The target is an AraC effector-binding domain-containing protein from a Candidatus Bathyarchaeota archaeon.

Target sequence: METAVLFDEMEPVIGQLEKVSLIGYVSTVDKSNAEEEETITSELIERLLGKWERVQGIQDDCIYMMWAWDNRIEGTDKEDMFIGFRVSDDSKAPDDMVKKTLPKGGYAVYSMNPAEIEPETWDKMYKQLFSKESGLEESAPFMLQRHVSEEQVDIYIPVKEAEEKPE

Starting nanobody, numbered sequentially: QVQLVESGGGLVQPGGRLRLSCAASGFSRSPNIMQWYRQSPGTERELVAAILIQFDVADYGDSVKGRFTISRDNAKTTVYLEMNSLKPEDTATYYCSARLGPDQYWGRGTQVTVSS

Every structure and outcome here was computed, so all statements about binding are predictions rather than measurements.

## Mutant 1: G101D

Gly101, in the nanobody's CDR3, hydrogen-bonded through its backbone to the target's loop residue Asp61. With aspartate there, computed binding went down. The new residue only grazed the target's Asp60 and Asp61, probably repelled by their matching charge.

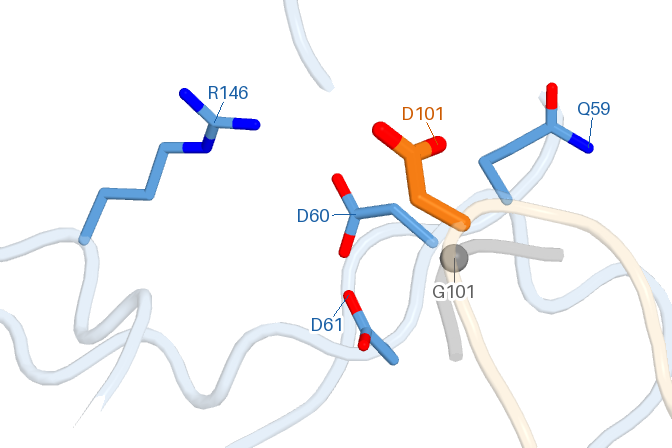
G101D near the target's Asp60 and Asp61, with the old side chain in gray, the new one in orange and target residues in blue. In every panel, a dashed line is a polar contact in that particular model; the description keeps to bonds found in a majority of the models.

## Mutant 2: I33K

Ile33 in CDR1 rested against Trp52, on a target helix. Switching to lysine had a strongly negative predicted effect. Lys33 kept that contact and added a salt bridge to the target's Glu53, but neighboring Asn32 lost hydrogen bonds to the target. The bridge apparently could not offset the disturbance.

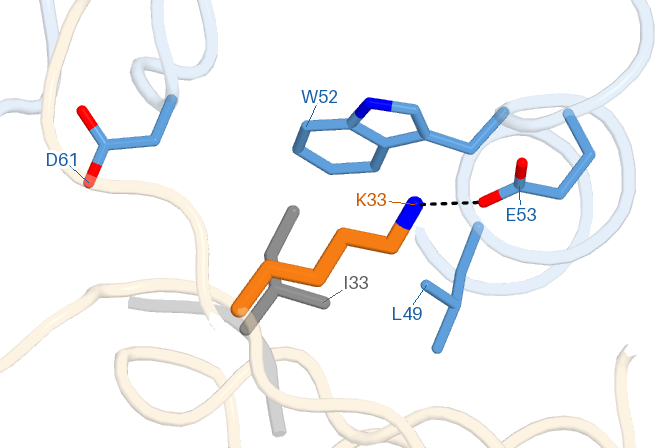
I33K with the target's Leu49, Trp52 and Glu53.

## Mutant 3: I33M

The same isoleucine, packed on target Trp52, became methionine, and the mutant ranked lower. Met33 also reached the target's Leu49 and Phe85, yet Asn32 and Gly101 each loosened their hold on target Asp61. Like lysine, a long unbranched side chain may have unsettled the surrounding loops.

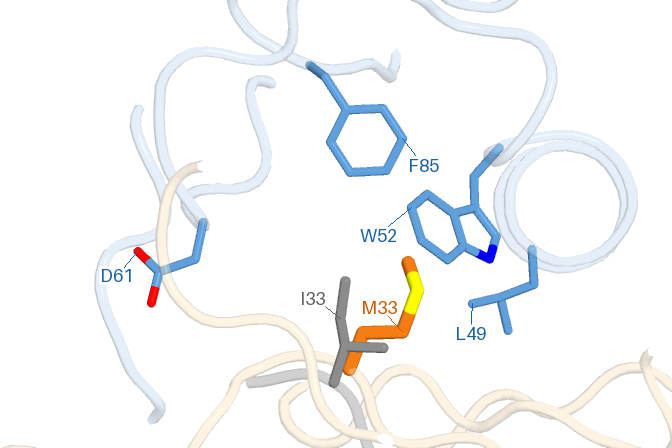
I33M among the target's Leu49, Trp52 and Phe85.

## Mutant 4: F55L

Phe55 in CDR2 lay against the target's Thr41, Ile45, Ile63, Met65 and His147. Computed binding fell when leucine replaced it. Leu55 lost touch with Thr41 and Ile63, suggesting that it filled this largely hydrophobic patch less completely.

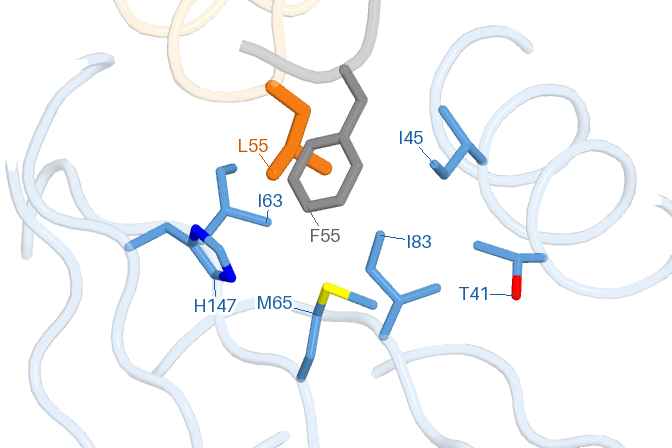
F55L with the target's Thr41, Ile45, Ile63, Met65 and His147.

## Mutant 5: L52R

The nanobody's Leu52, also in CDR2, packed against the target's Ile45, Leu49 and Ile63. The arginine mutant ranked far lower and could not be placed reliably on the target. A long, charged side chain was probably hard to accommodate among those nonpolar residues.

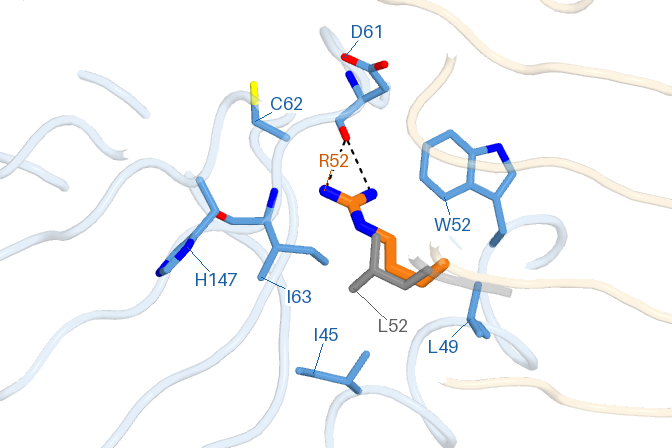
L52R near the target's Ile45, Leu49 and Ile63.

## Mutant 6: F55D

Aspartate replaced the Phe55 ring that covered the patch around target Ile45 and Ile63. Computed binding dropped sharply, and no dependable binding orientation emerged. The likely cost was twofold: lost packing, and a charge facing a greasy surface.

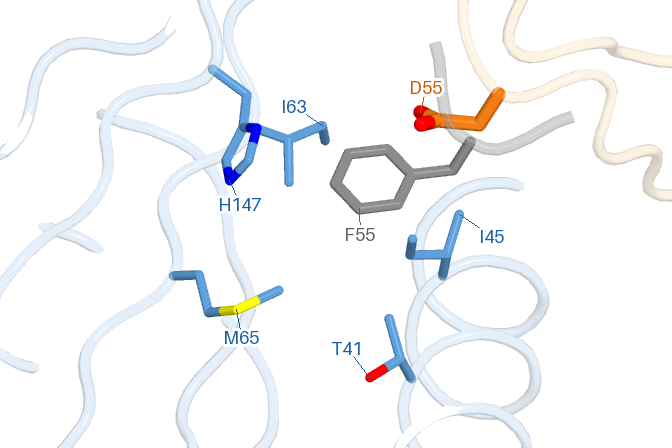
F55D overlaid on the earlier design's pose, near the target's Ile45, Ile63 and His147.

## Mutant 7: L52F, F55I and P102D

The nanobody's Leu52 and Phe55 shared the target's Ile45 and Ile63, while Pro102 in CDR3 only brushed target Gln59 and Asp60. Mutating them together had a very negative predicted effect. The pose was uncertain, leaving the cause open among crowding at 52, the missing ring at 55 and the added charge at 102.

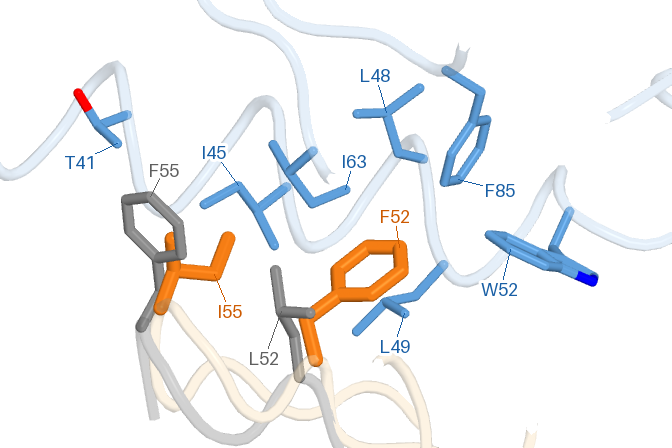
L52F and F55I overlaid on the earlier design's pose, near the target's Ile45, Leu49, Trp52 and Ile63.

## Mutant 8: L52N

Asparagine took the place of the nanobody's Leu52, which touched target Ile45, Leu49 and Ile63. This mutant ranked higher and became the running best. Asn52 retained only Ile45, while the nanobody's Ile33 picked up Leu49 and its Gln54 hydrogen-bonded to the backbone of target Ser149. A compact, neutral residue may have let its neighbors settle better.

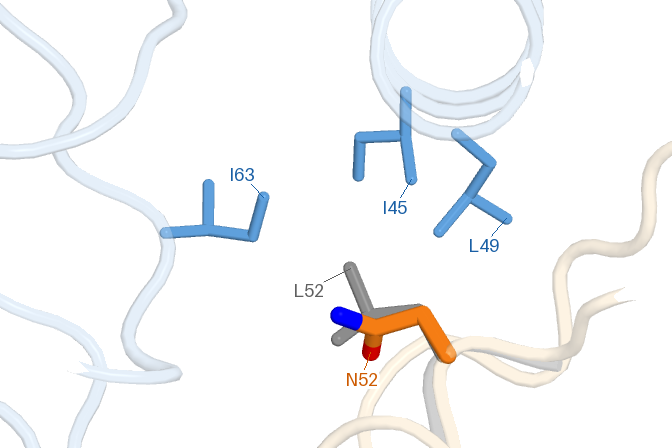
L52N with the target's Ile45, Leu49 and Ile63.

## Mutant 9: V57K

Val57 in CDR2 sat on a target helix, against Ser42, Ile45 and Glu46. Lysine sent computed binding steeply down. It kept those partners and hydrogen-bonded to Ser42, but formed no salt bridge with Glu46, which also lost contact with the nanobody's Asp59. These changes do not readily explain so large a drop.

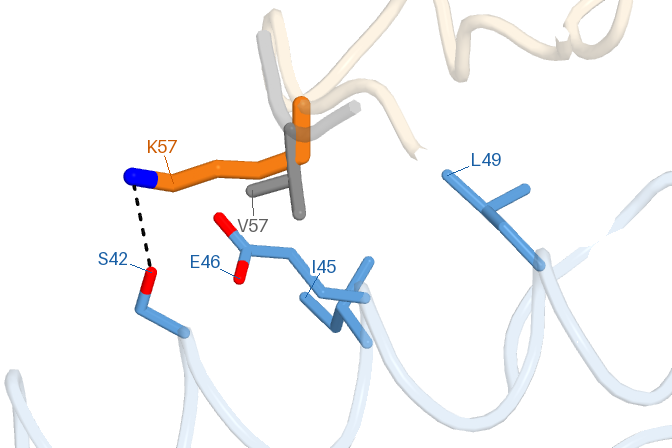
V57K beside the target's Ser42, Ile45 and Glu46.

## Mutant 10: N32K, A50S and L100W

Asn32 in CDR1 hydrogen-bonded to the target's Asp61 and Val148, Ala50 in CDR2 touched target Leu49, and Leu100 in CDR3 skimmed Asp61. The combination ranked well below the running best. Lys32 traded asparagine's hydrogen bonds to Asp61 for a salt bridge, while Ser50 and Trp100 found no new partners. That trade may have hurt, though no mutation was tested alone.

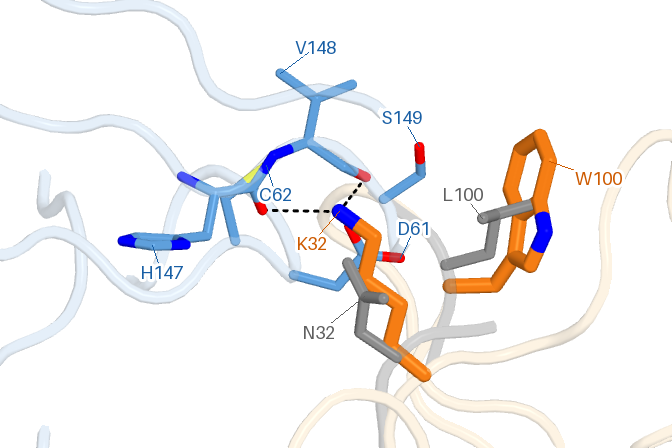
N32K and L100W near the target's Asp61, His147 and Val148.

## Mutant 11: R29Y, Q54S and P102T

Arg29 in CDR1 formed a salt bridge with target Asp61, Gln54 in CDR2 lay along target His147, Ser149 and Glu150, and Pro102 hardly reached the target. The predicted effect was heavily negative. Thr102 met target Gln59, but Tyr29 had no stable partner and Ser54 made only glancing contact. The lost salt bridge was one plausible cause among these changes.

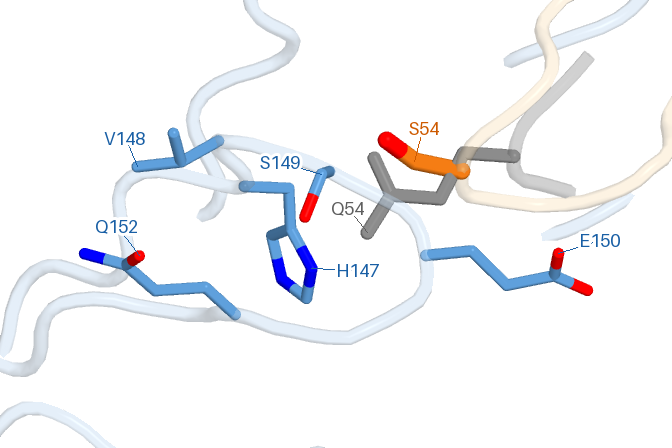
Q54S beside the target's His147, Val148, Ser149 and Glu150.

## Mutant 12: Q54T

Gln54 alone was changed, from a residue that touched target His147, Ser149 and Glu150 and hydrogen-bonded to the Ser149 backbone. Computed binding stayed about level, and the running best stood. Thr54 simply packed on Ser149, so the hydrogen bond seemed dispensable.

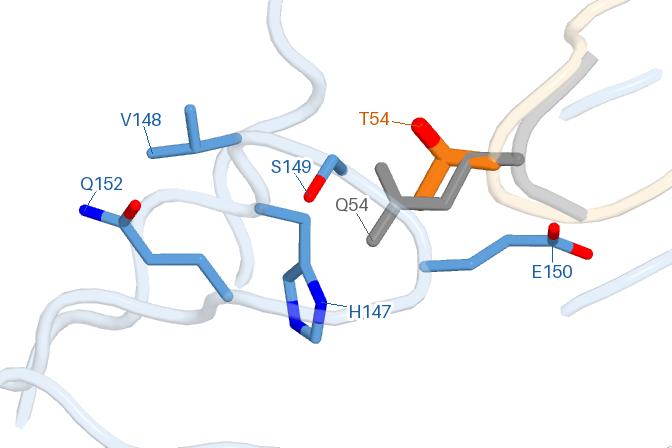
Q54T beside the target's His147, Ser149 and Glu150.

## Mutant 13: F55Y

In the running best, Phe55 contacted the target's Ile45, Ile63 and His147. Adding a hydroxyl to its ring made the design rank lower. Tyr55 stayed on both isoleucines and hydrogen-bonded to His147, which no longer packed with the nanobody's Gln54. The site appeared to prefer a wholly nonpolar ring.

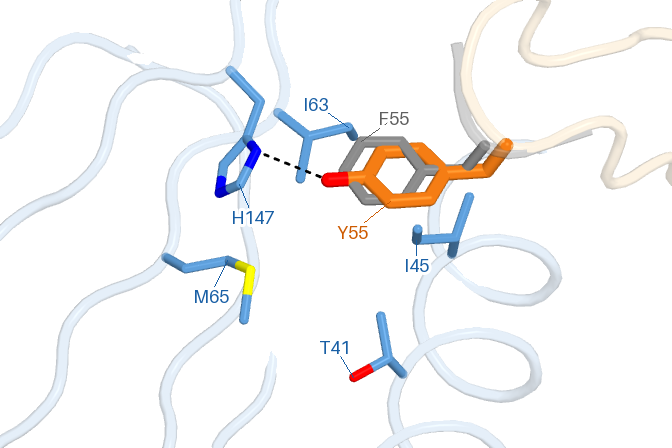
F55Y with the target's Ile45, Ile63 and His147.

## Mutant 14: R99G

Arg99 in CDR3 leaned on target Trp52 and formed a salt bridge with Glu53. With glycine, computed binding went up, and the mutation joined L52N in the running best. Gly99 made almost no contact itself, but the nanobody's Gln35 now reached Trp52 and its Ile33 engaged target Asp61. Leu100, previously peripheral, packed against the target's Trp52, Ile58, Asp61 and Phe85. Removing the arginine probably made room for this closer fit.

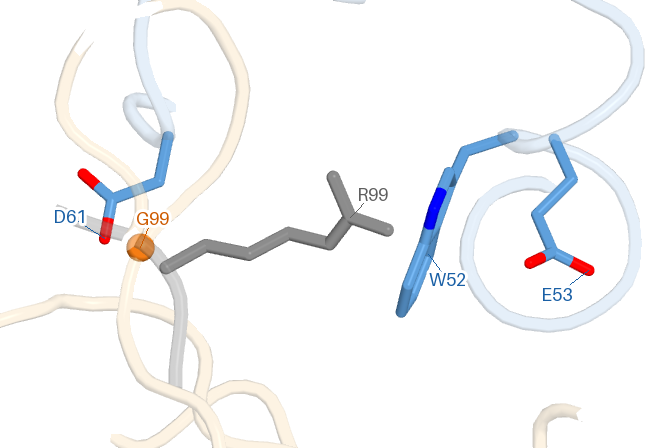
R99G near the target's Trp52, Glu53 and Asp61.

## Mutant 15: A50I, Q54L and L100P

By now the nanobody's Ala50 touched target Trp52, Gln54 still lay along target His147, Ser149 and Glu150, and Leu100 occupied its site by Trp52 and Ile58. The predicted effect was positive, and all three mutations were carried forward.

Ile50 spanned the target's Leu49 and Trp52, and Leu54 kept glutamine's packing without its hydrogen bond. Pro100 exchanged target Phe85 for Asp60 while keeping its other partners. Fuller hydrophobic packing and a stiffer CDR3 could both have helped, but their contributions were not separated.

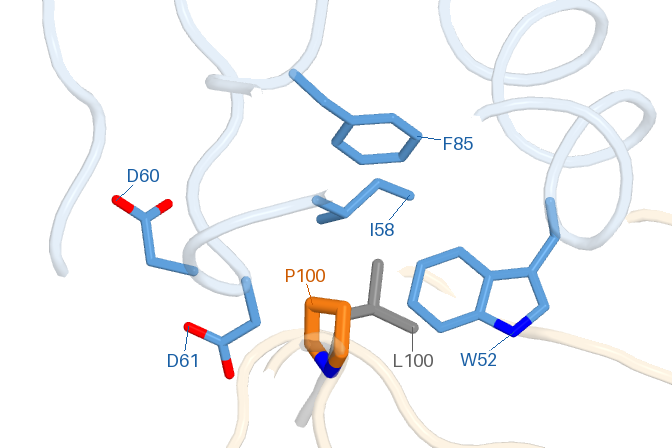
L100P among the target's Trp52, Ile58, Asp60, Asp61 and Phe85.

## Mutant 16: I51V, N52G and P102I

In CDR2, Asn52 now packed on target Leu49, which Ile51 only skirted, and Pro102 in CDR3 had no lasting contact. The mutant ranked much lower. Ile102 reached target Gln59, but Val51 and Gly52 scarcely met Leu49, and the nanobody's Ile33 and Gln35 both came off target Trp52. Glycine may have left CDR2 too loose, although the other mutations could share the responsibility.

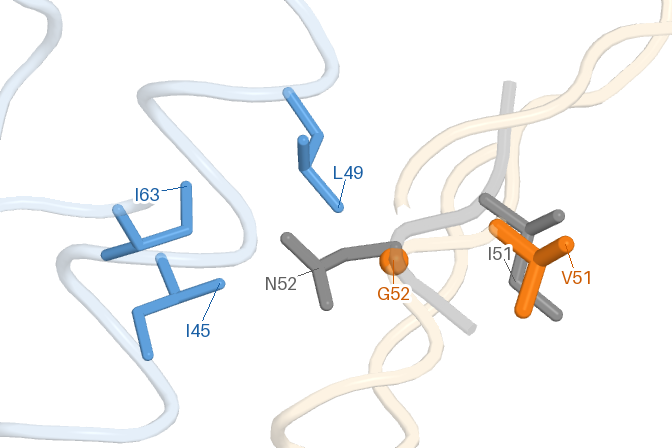
I51V and N52G near the target's Ile45, Leu49 and Ile63.

## What the target wants

The best design overall was mutant 15, carrying A50I, L52N, Q54L, R99G and L100P. It ranked far above the starting nanobody, with a confidently predicted interface.

Final sequence: QVQLVESGGGLVQPGGRLRLSCAASGFSRSPNIMQWYRQSPGTERELVAIINILFDVADYGDSVKGRFTISRDNAKTTVYLEMNSLKPEDTATYYCSAGPGPDQYWGRGTQVTVSS

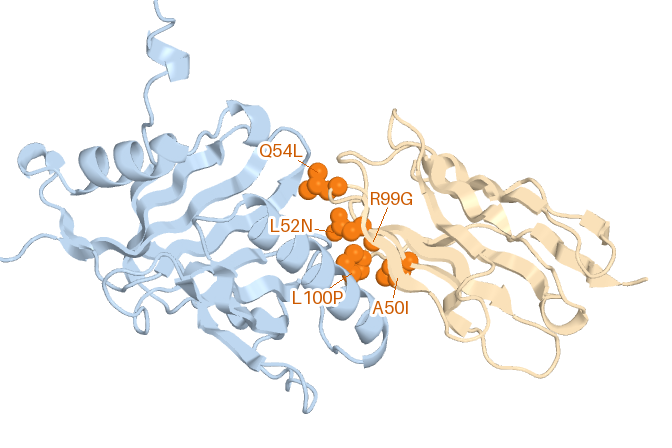
The whole final complex, with the target in pale blue, the nanobody in pale orange and side chains that differ from the start as orange spheres.

The predictions favored close, mostly nonpolar packing. Against the target's Ile45, Ile63 and His147, phenylalanine at nanobody position 55 outranked leucine, tyrosine and aspartate. Around target Leu49 and Trp52, they preferred isoleucine at 33, compact and neutral asparagine at 52, and glycine over arginine at 99. Ile50 and Pro100 also packed there, though their support came only from a combined mutant. Valine suited position 57, while 54 tolerated threonine and, in combination, leucine.

On the polar side, the best design held target Asp61 with Arg29 and Asn32, and target Glu150 with framework Lys76. Extra salt bridges were no guarantee of better computed binding, even with so many acidic residues nearby. The predictions argued against an acid at 101 facing the target's Asp60 and Asp61, and against charged side chains at 33, 52, 55 and 57, where the nanobody met the target's hydrophobic surface.